Scientist: The target is an ankyrin repeat domain-containing protein from Flavobacteriales.

Target sequence: MTQKGLNYDTKILVAWGESISGNKKITEWLMKNGYSELGLFHFALRNEARSRQWLLDNKASHLLALINGIEGNKDALKWLKDHQFELLFKMALVGDGHEDVYEDLNKTGFKLFAMLAKKMNQVKQEIEEQNNDIHRISRD

Starting minibinder: DEDDEDDDEVEEEVIDLASEFLERLLEKYGGSDNDAAVEALLERFMSIMSREGSPRARVRMFRELLESL

All structures and binding effects here are predictions, with no binder made or measured. What does L22D+F45L do to the binder?

Colleague: Predicted affinity falls. The first helix trades a leucine for a charged aspartate, and the second loses an aromatic ring. Neither the starting design nor the mutant has a reliable placement on the target, so contacts can't explain the difference.

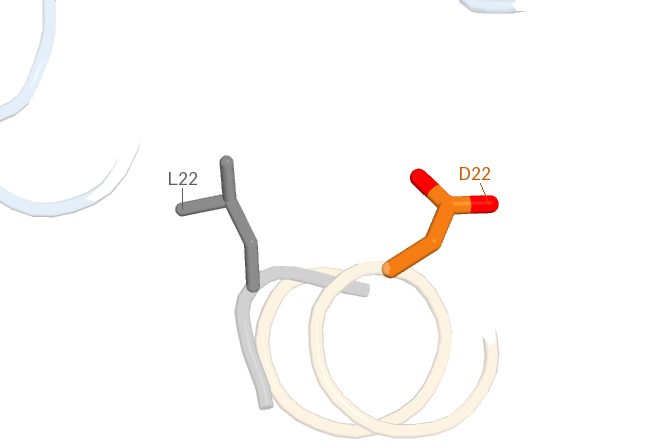
L22D, with the old binder overlaid on the new pose, the old side chain gray and the new one orange; target residues, blue in close-ups, are too distant to appear. Throughout, dashed lines are the polar contacts of just the one model drawn; the text follows the consensus of the predictions, so the two can differ.

Scientist: What about S19D+L25Q, both in the first helix?

Colleague: That mutant is predicted to bind more weakly than the start. It adds charge to an already acidic binder and makes a hydrophobic position polar, but its docking is too uncertain to blame either change.

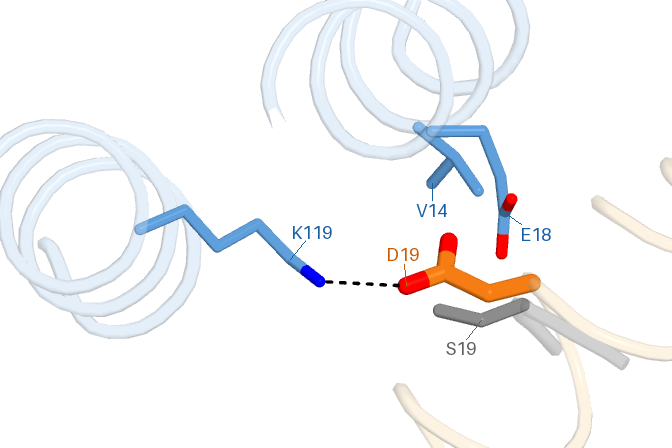
S19D near target Val14, Glu18 and Lys119, with the old binder overlaid on the new pose.

Scientist: And L26E alone?

Colleague: Predicted affinity is lower. This isolates a swap from hydrophobic to acidic in the first helix. Binder position 26 may prefer a nonpolar side chain, though there are no trustworthy contacts to confirm it.

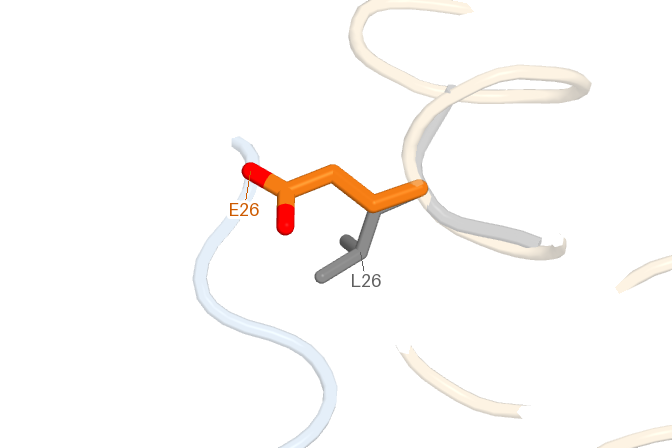
L26E, with the old binder overlaid on the new pose and no target residue close enough to draw.

Scientist: How does S19W+S32L fare?

Colleague: It is predicted to bind more weakly. Serines in the first helix and the following loop become larger and more hydrophobic, yet the binder still finds no well-defined site.

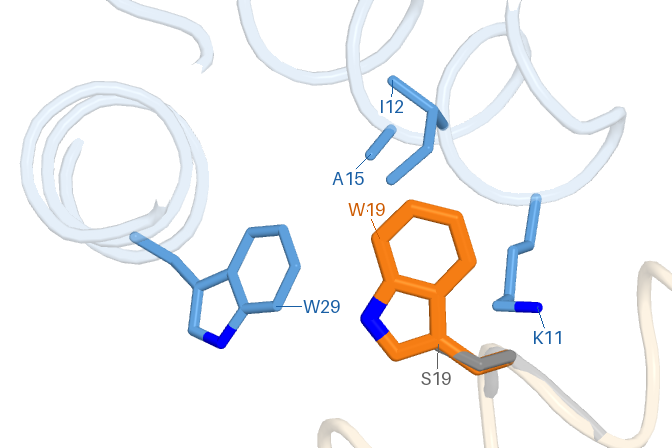
S19W near target Lys11, Ile12, Ala15 and Trp29, with the old binder overlaid on the new pose.

Scientist: What happens with L22F+F45R?

Colleague: Predicted affinity falls against the start. The first helix gains an aromatic ring, while the second exchanges one for a positive charge. The binding mode stays unresolved, and the two effects can't be separated.

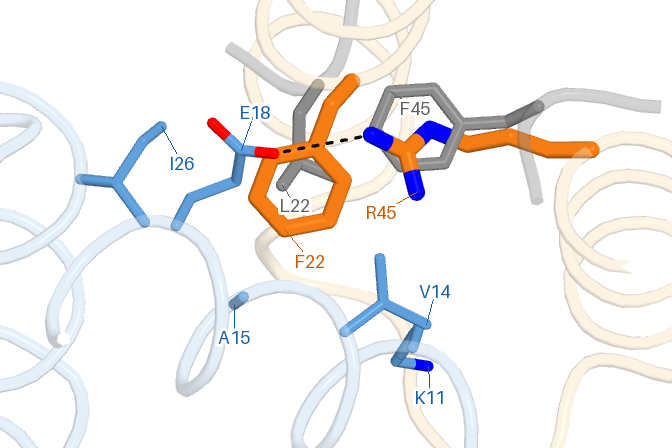
L22F+F45R near target Lys11, Val14, Ala15, Glu18 and Ile26.

Scientist: And giving those serines opposite charges, with S19K+S32D?

Colleague: The predicted affinity is lower. The lysine in the helix and the aspartate in the loop could each form salt bridges, but no dependable arrangement shows a partner for either.

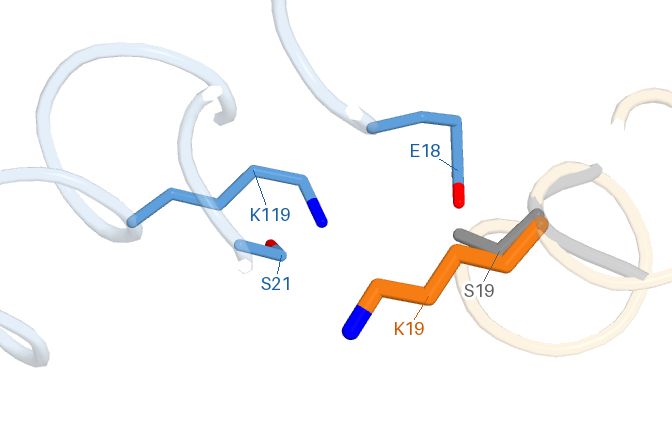
S19K near target Glu18, Ser21 and Lys119, with the old binder overlaid on the new pose.

Scientist: What does N34Y+F45H do?

Colleague: It is predicted to bind more weakly than the start. The loop gains a tyrosine, and the binder's Phe45 becomes a smaller, more polar ring. Where the binder sits remains unclear, and so does the cause.

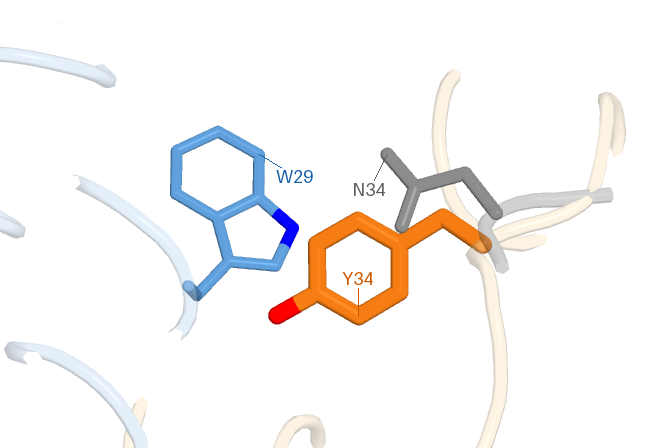
N34Y near target Trp29, with the old binder overlaid on the new pose.

Scientist: How about L22E+F45N?

Colleague: Predicted affinity drops. Each helix loses a hydrophobic side chain, which could cost packing within the binder or against the target. Without a credible complex, that is only a guess.

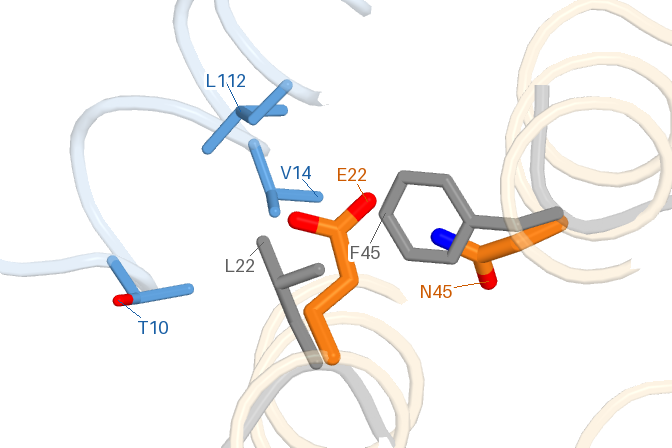
L22E+F45N near target Thr10, Val14 and Leu112, with the old binder overlaid on the new pose.

Scientist: Both changes in L26I+E39D are conservative. What is the result?

Colleague: The mutant is predicted to bind more weakly. Isoleucine branches closer to the backbone than leucine, and aspartate is shorter than glutamate and less suited to the second helix. The docking is still too doubtful to say which matters.

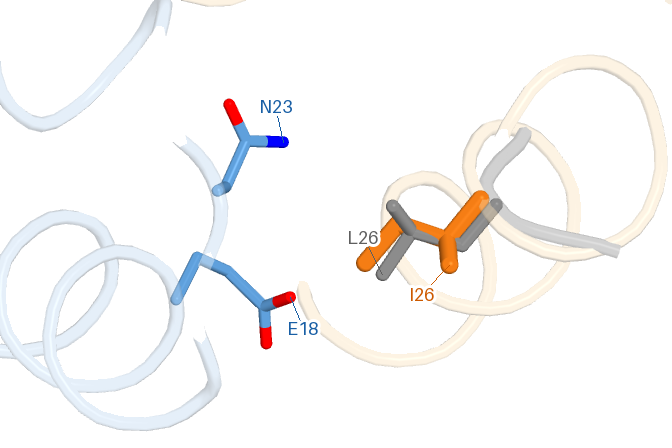
L26I near target Glu18 and Asn23, with the old binder overlaid on the new pose.

Scientist: And L26F+G30Q?

Colleague: Predicted affinity is lower, so the starting design remains the current lead. The first helix gains bulk and the loop loses a flexible glycine, with no settled interface to account for the decline.

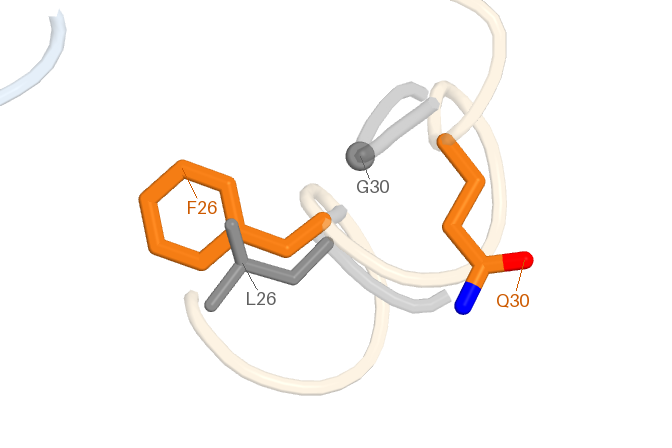
L26F+G30Q, with the old binder overlaid on the new pose and no target residue close enough to draw.

Scientist: What does M49R do in the second helix?

Colleague: Predicted affinity rises sharply, and this becomes the current lead. With Met49 the binder has no reliable placement; with Arg49 it docks and forms a salt bridge to the target's Glu18. The arginine also lies near the target's Lys119, a like charge, but the attraction apparently outweighs that. A specific charge pair plausibly helps fix the binder in one orientation.

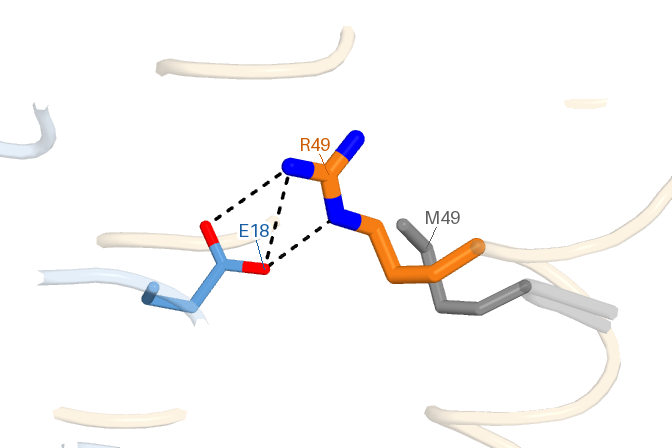
M49R beside target Glu18.

Scientist: Building on that, what about I15L+L26I?

Colleague: It is predicted to bind more tightly, and both mutations carry forward. The binder's Ile15 only grazes the target's Asn23, whereas Leu15 makes a backbone hydrogen bond with it. The binder's Leu26 rests against target Lys11 and Trp29, and isoleucine there also reaches target Ile12, suggesting a better fit to that nonpolar patch.

Elsewhere, binder Asp16 gains packing and a salt bridge with target Lys25, and binder Glu23 now lies against target Trp29. Binder Ser19 loses its hydrogen bond to target Asn23. Neither mutation can take sole credit, and L26I was earlier part of a mutant with lower predicted affinity, so its setting may matter.

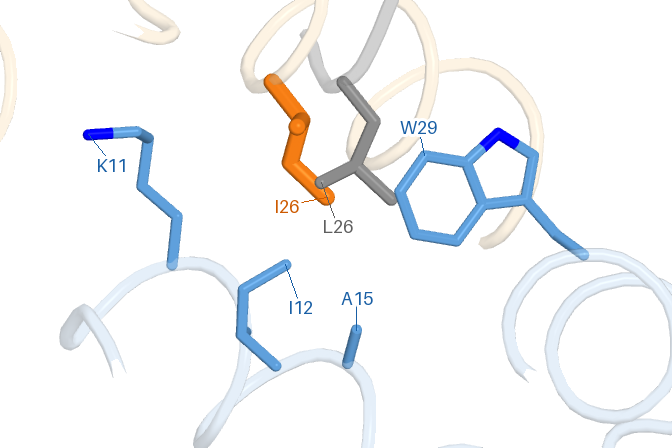
L26I among target Lys11, Ile12, Ala15 and Trp29.

Scientist: What if R49M puts the methionine back?

Colleague: Predicted affinity is much lower, so the current lead keeps Arg49. The arginine both lies against the target's Glu18 and pairs with its charge. Methionine still touches that glutamate, but the salt bridge is gone and the binder sits differently. With a single mutation giving a large effect in both directions, the charge pair looks like an anchor that packing alone can't replace.

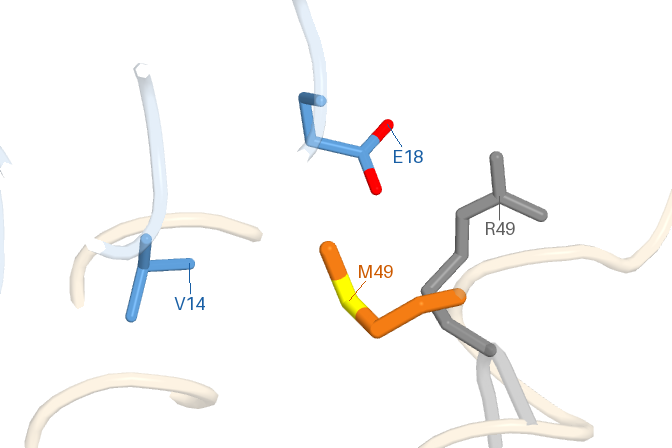
R49M beside target Val14 and Glu18.

Scientist: How does L15K+E23D compare with the current lead?

Colleague: It is predicted to bind far more weakly and is dropped. In the current lead, binder Leu15 has its backbone hydrogen bond with target Asn23, and binder Glu23 rests on target Trp29. The mutant has no dependable placement at all. Aspartate may be too short to offer the tryptophan much nonpolar surface, but this pair alone can't rule out the lysine as the cause.

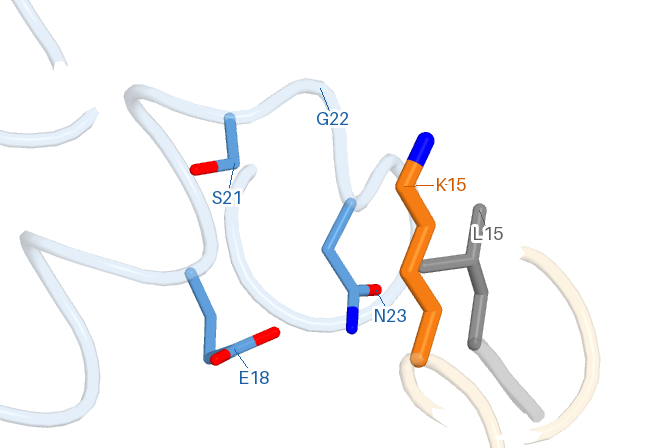
L15K near target Glu18, Ser21, Gly22 and Asn23.

Scientist: And S19A+E23I?

Colleague: Predicted affinity is higher, making this the current lead. The binder's Ser19 only brushes target Asn23, Lys25 and Ile26, while Ala19 sits properly against the latter two. At binder position 23, isoleucine keeps the contact with target Trp29 and adds target Ile26. Replacing a hydroxyl and a carboxylate with hydrocarbon probably suits this hydrophobic surface, since polar groups are costly to bury without partners. The individual contributions remain unknown.

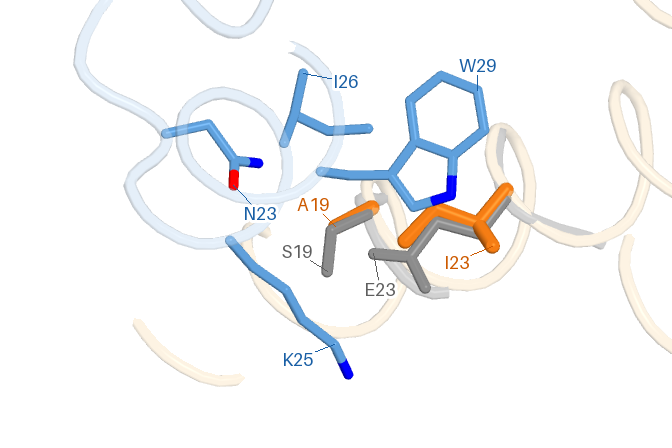
S19A+E23I with target Asn23, Lys25, Ile26 and Trp29.

Scientist: What comes of V10L+G30P?

Colleague: This mutant is predicted to bind more tightly and takes over as the current lead. Binder position 10, in the first helix, has no lasting target contact as valine or leucine. In the loop, Gly30 skims the target's Lys11, while Pro30 makes no consistent contact. The gain appears next door, where binder Tyr29 forms a backbone hydrogen bond with target Lys11. Proline may stiffen the loop in a useful shape, and leucine favors helices more than valine does, but both explanations are inferences.

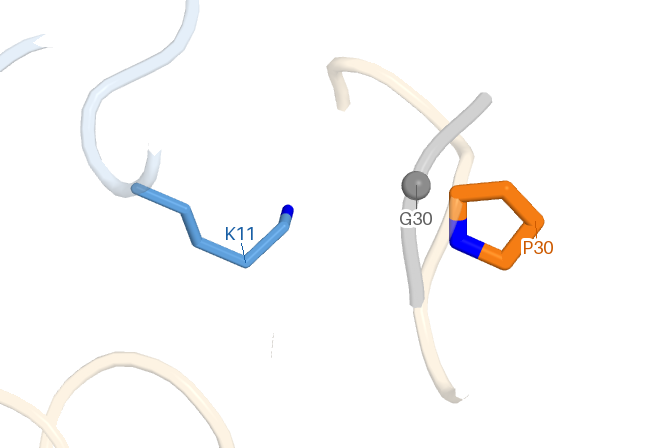
G30P near target Lys11.

Scientist: What does L15K+S50E do on that background?

Colleague: Predicted affinity is essentially unchanged, and the current lead stays. Binder Lys15 keeps the backbone hydrogen bond that Leu15 makes with target Asn23, so that bond doesn't require leucine. In the second helix, Ser50 has no regular target contact, and Glu50 only grazes target Met115. The apparent tolerance for lysine points toward E23D as the trouble in L15K+E23D, although the background and the accompanying mutation both differ.

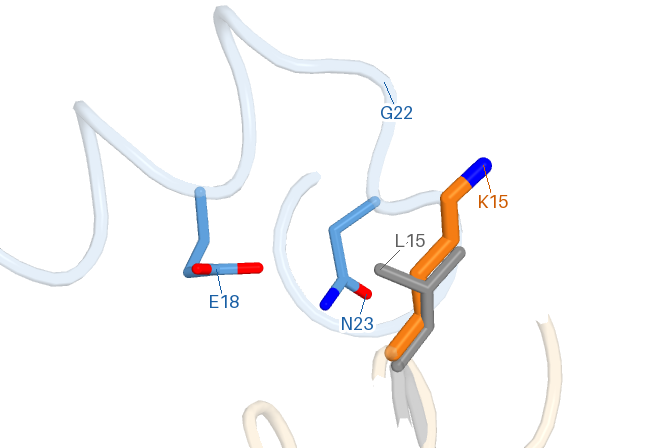
L15K near target Glu18, Gly22 and Asn23.

Scientist: Which design is best overall?

Colleague: The one carrying V10L+I15L+S19A+E23I+L26I+G30P+M49R. Its predicted affinity is far higher than the start's, and its modelled interface is well defined.

Final sequence: DEDDEDDDELEEEVLDLAAEFLIRLIEKYPGSDNDAAVEALLERFMSIRSREGSPRARVRMFRELLESL

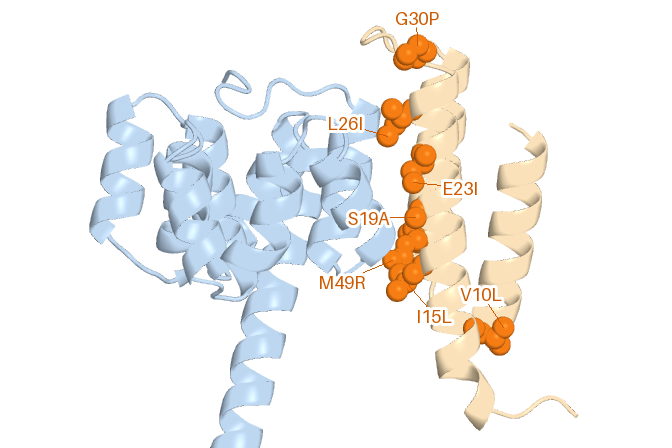
The final complex, with the target pale blue, the binder pale orange and side chains that differ from the start as orange spheres.

Scientist: So what does this target want from a binder?

Colleague: The predictions most clearly favor arginine at binder position 49, paired with target Glu18. Binder Asp16 adds a second salt bridge, to target Lys25.

Between these charges they favor nonpolar packing. On the binder's first helix, small Ala19 and branched Ile23 and Ile26 together cover target Lys11, Ile12, Lys25, Ile26 and Trp29. Binder Leu22 meets target Val14, Ala15, Glu18 and Ile26, and binder Leu25 rests on target Lys11. From the second helix, Val38, Leu42, Phe45 and Met46 spread over target Thr10, Lys11, Val14, Glu18 and Met115.

Backbone hydrogen bonds complete the site, linking binder position 15 to target Asn23, and the loop's Tyr29 and Gly31, on either side of Pro30, to target Lys11.

The predictions argue most strongly against giving up the binder's Arg49 salt bridge. More tentatively, they disfavor aspartate at binder position 23, acidic residues at 19, 22 or 26, and replacing binder Phe45, though that evidence comes mostly from paired mutations in designs with no reliable placement.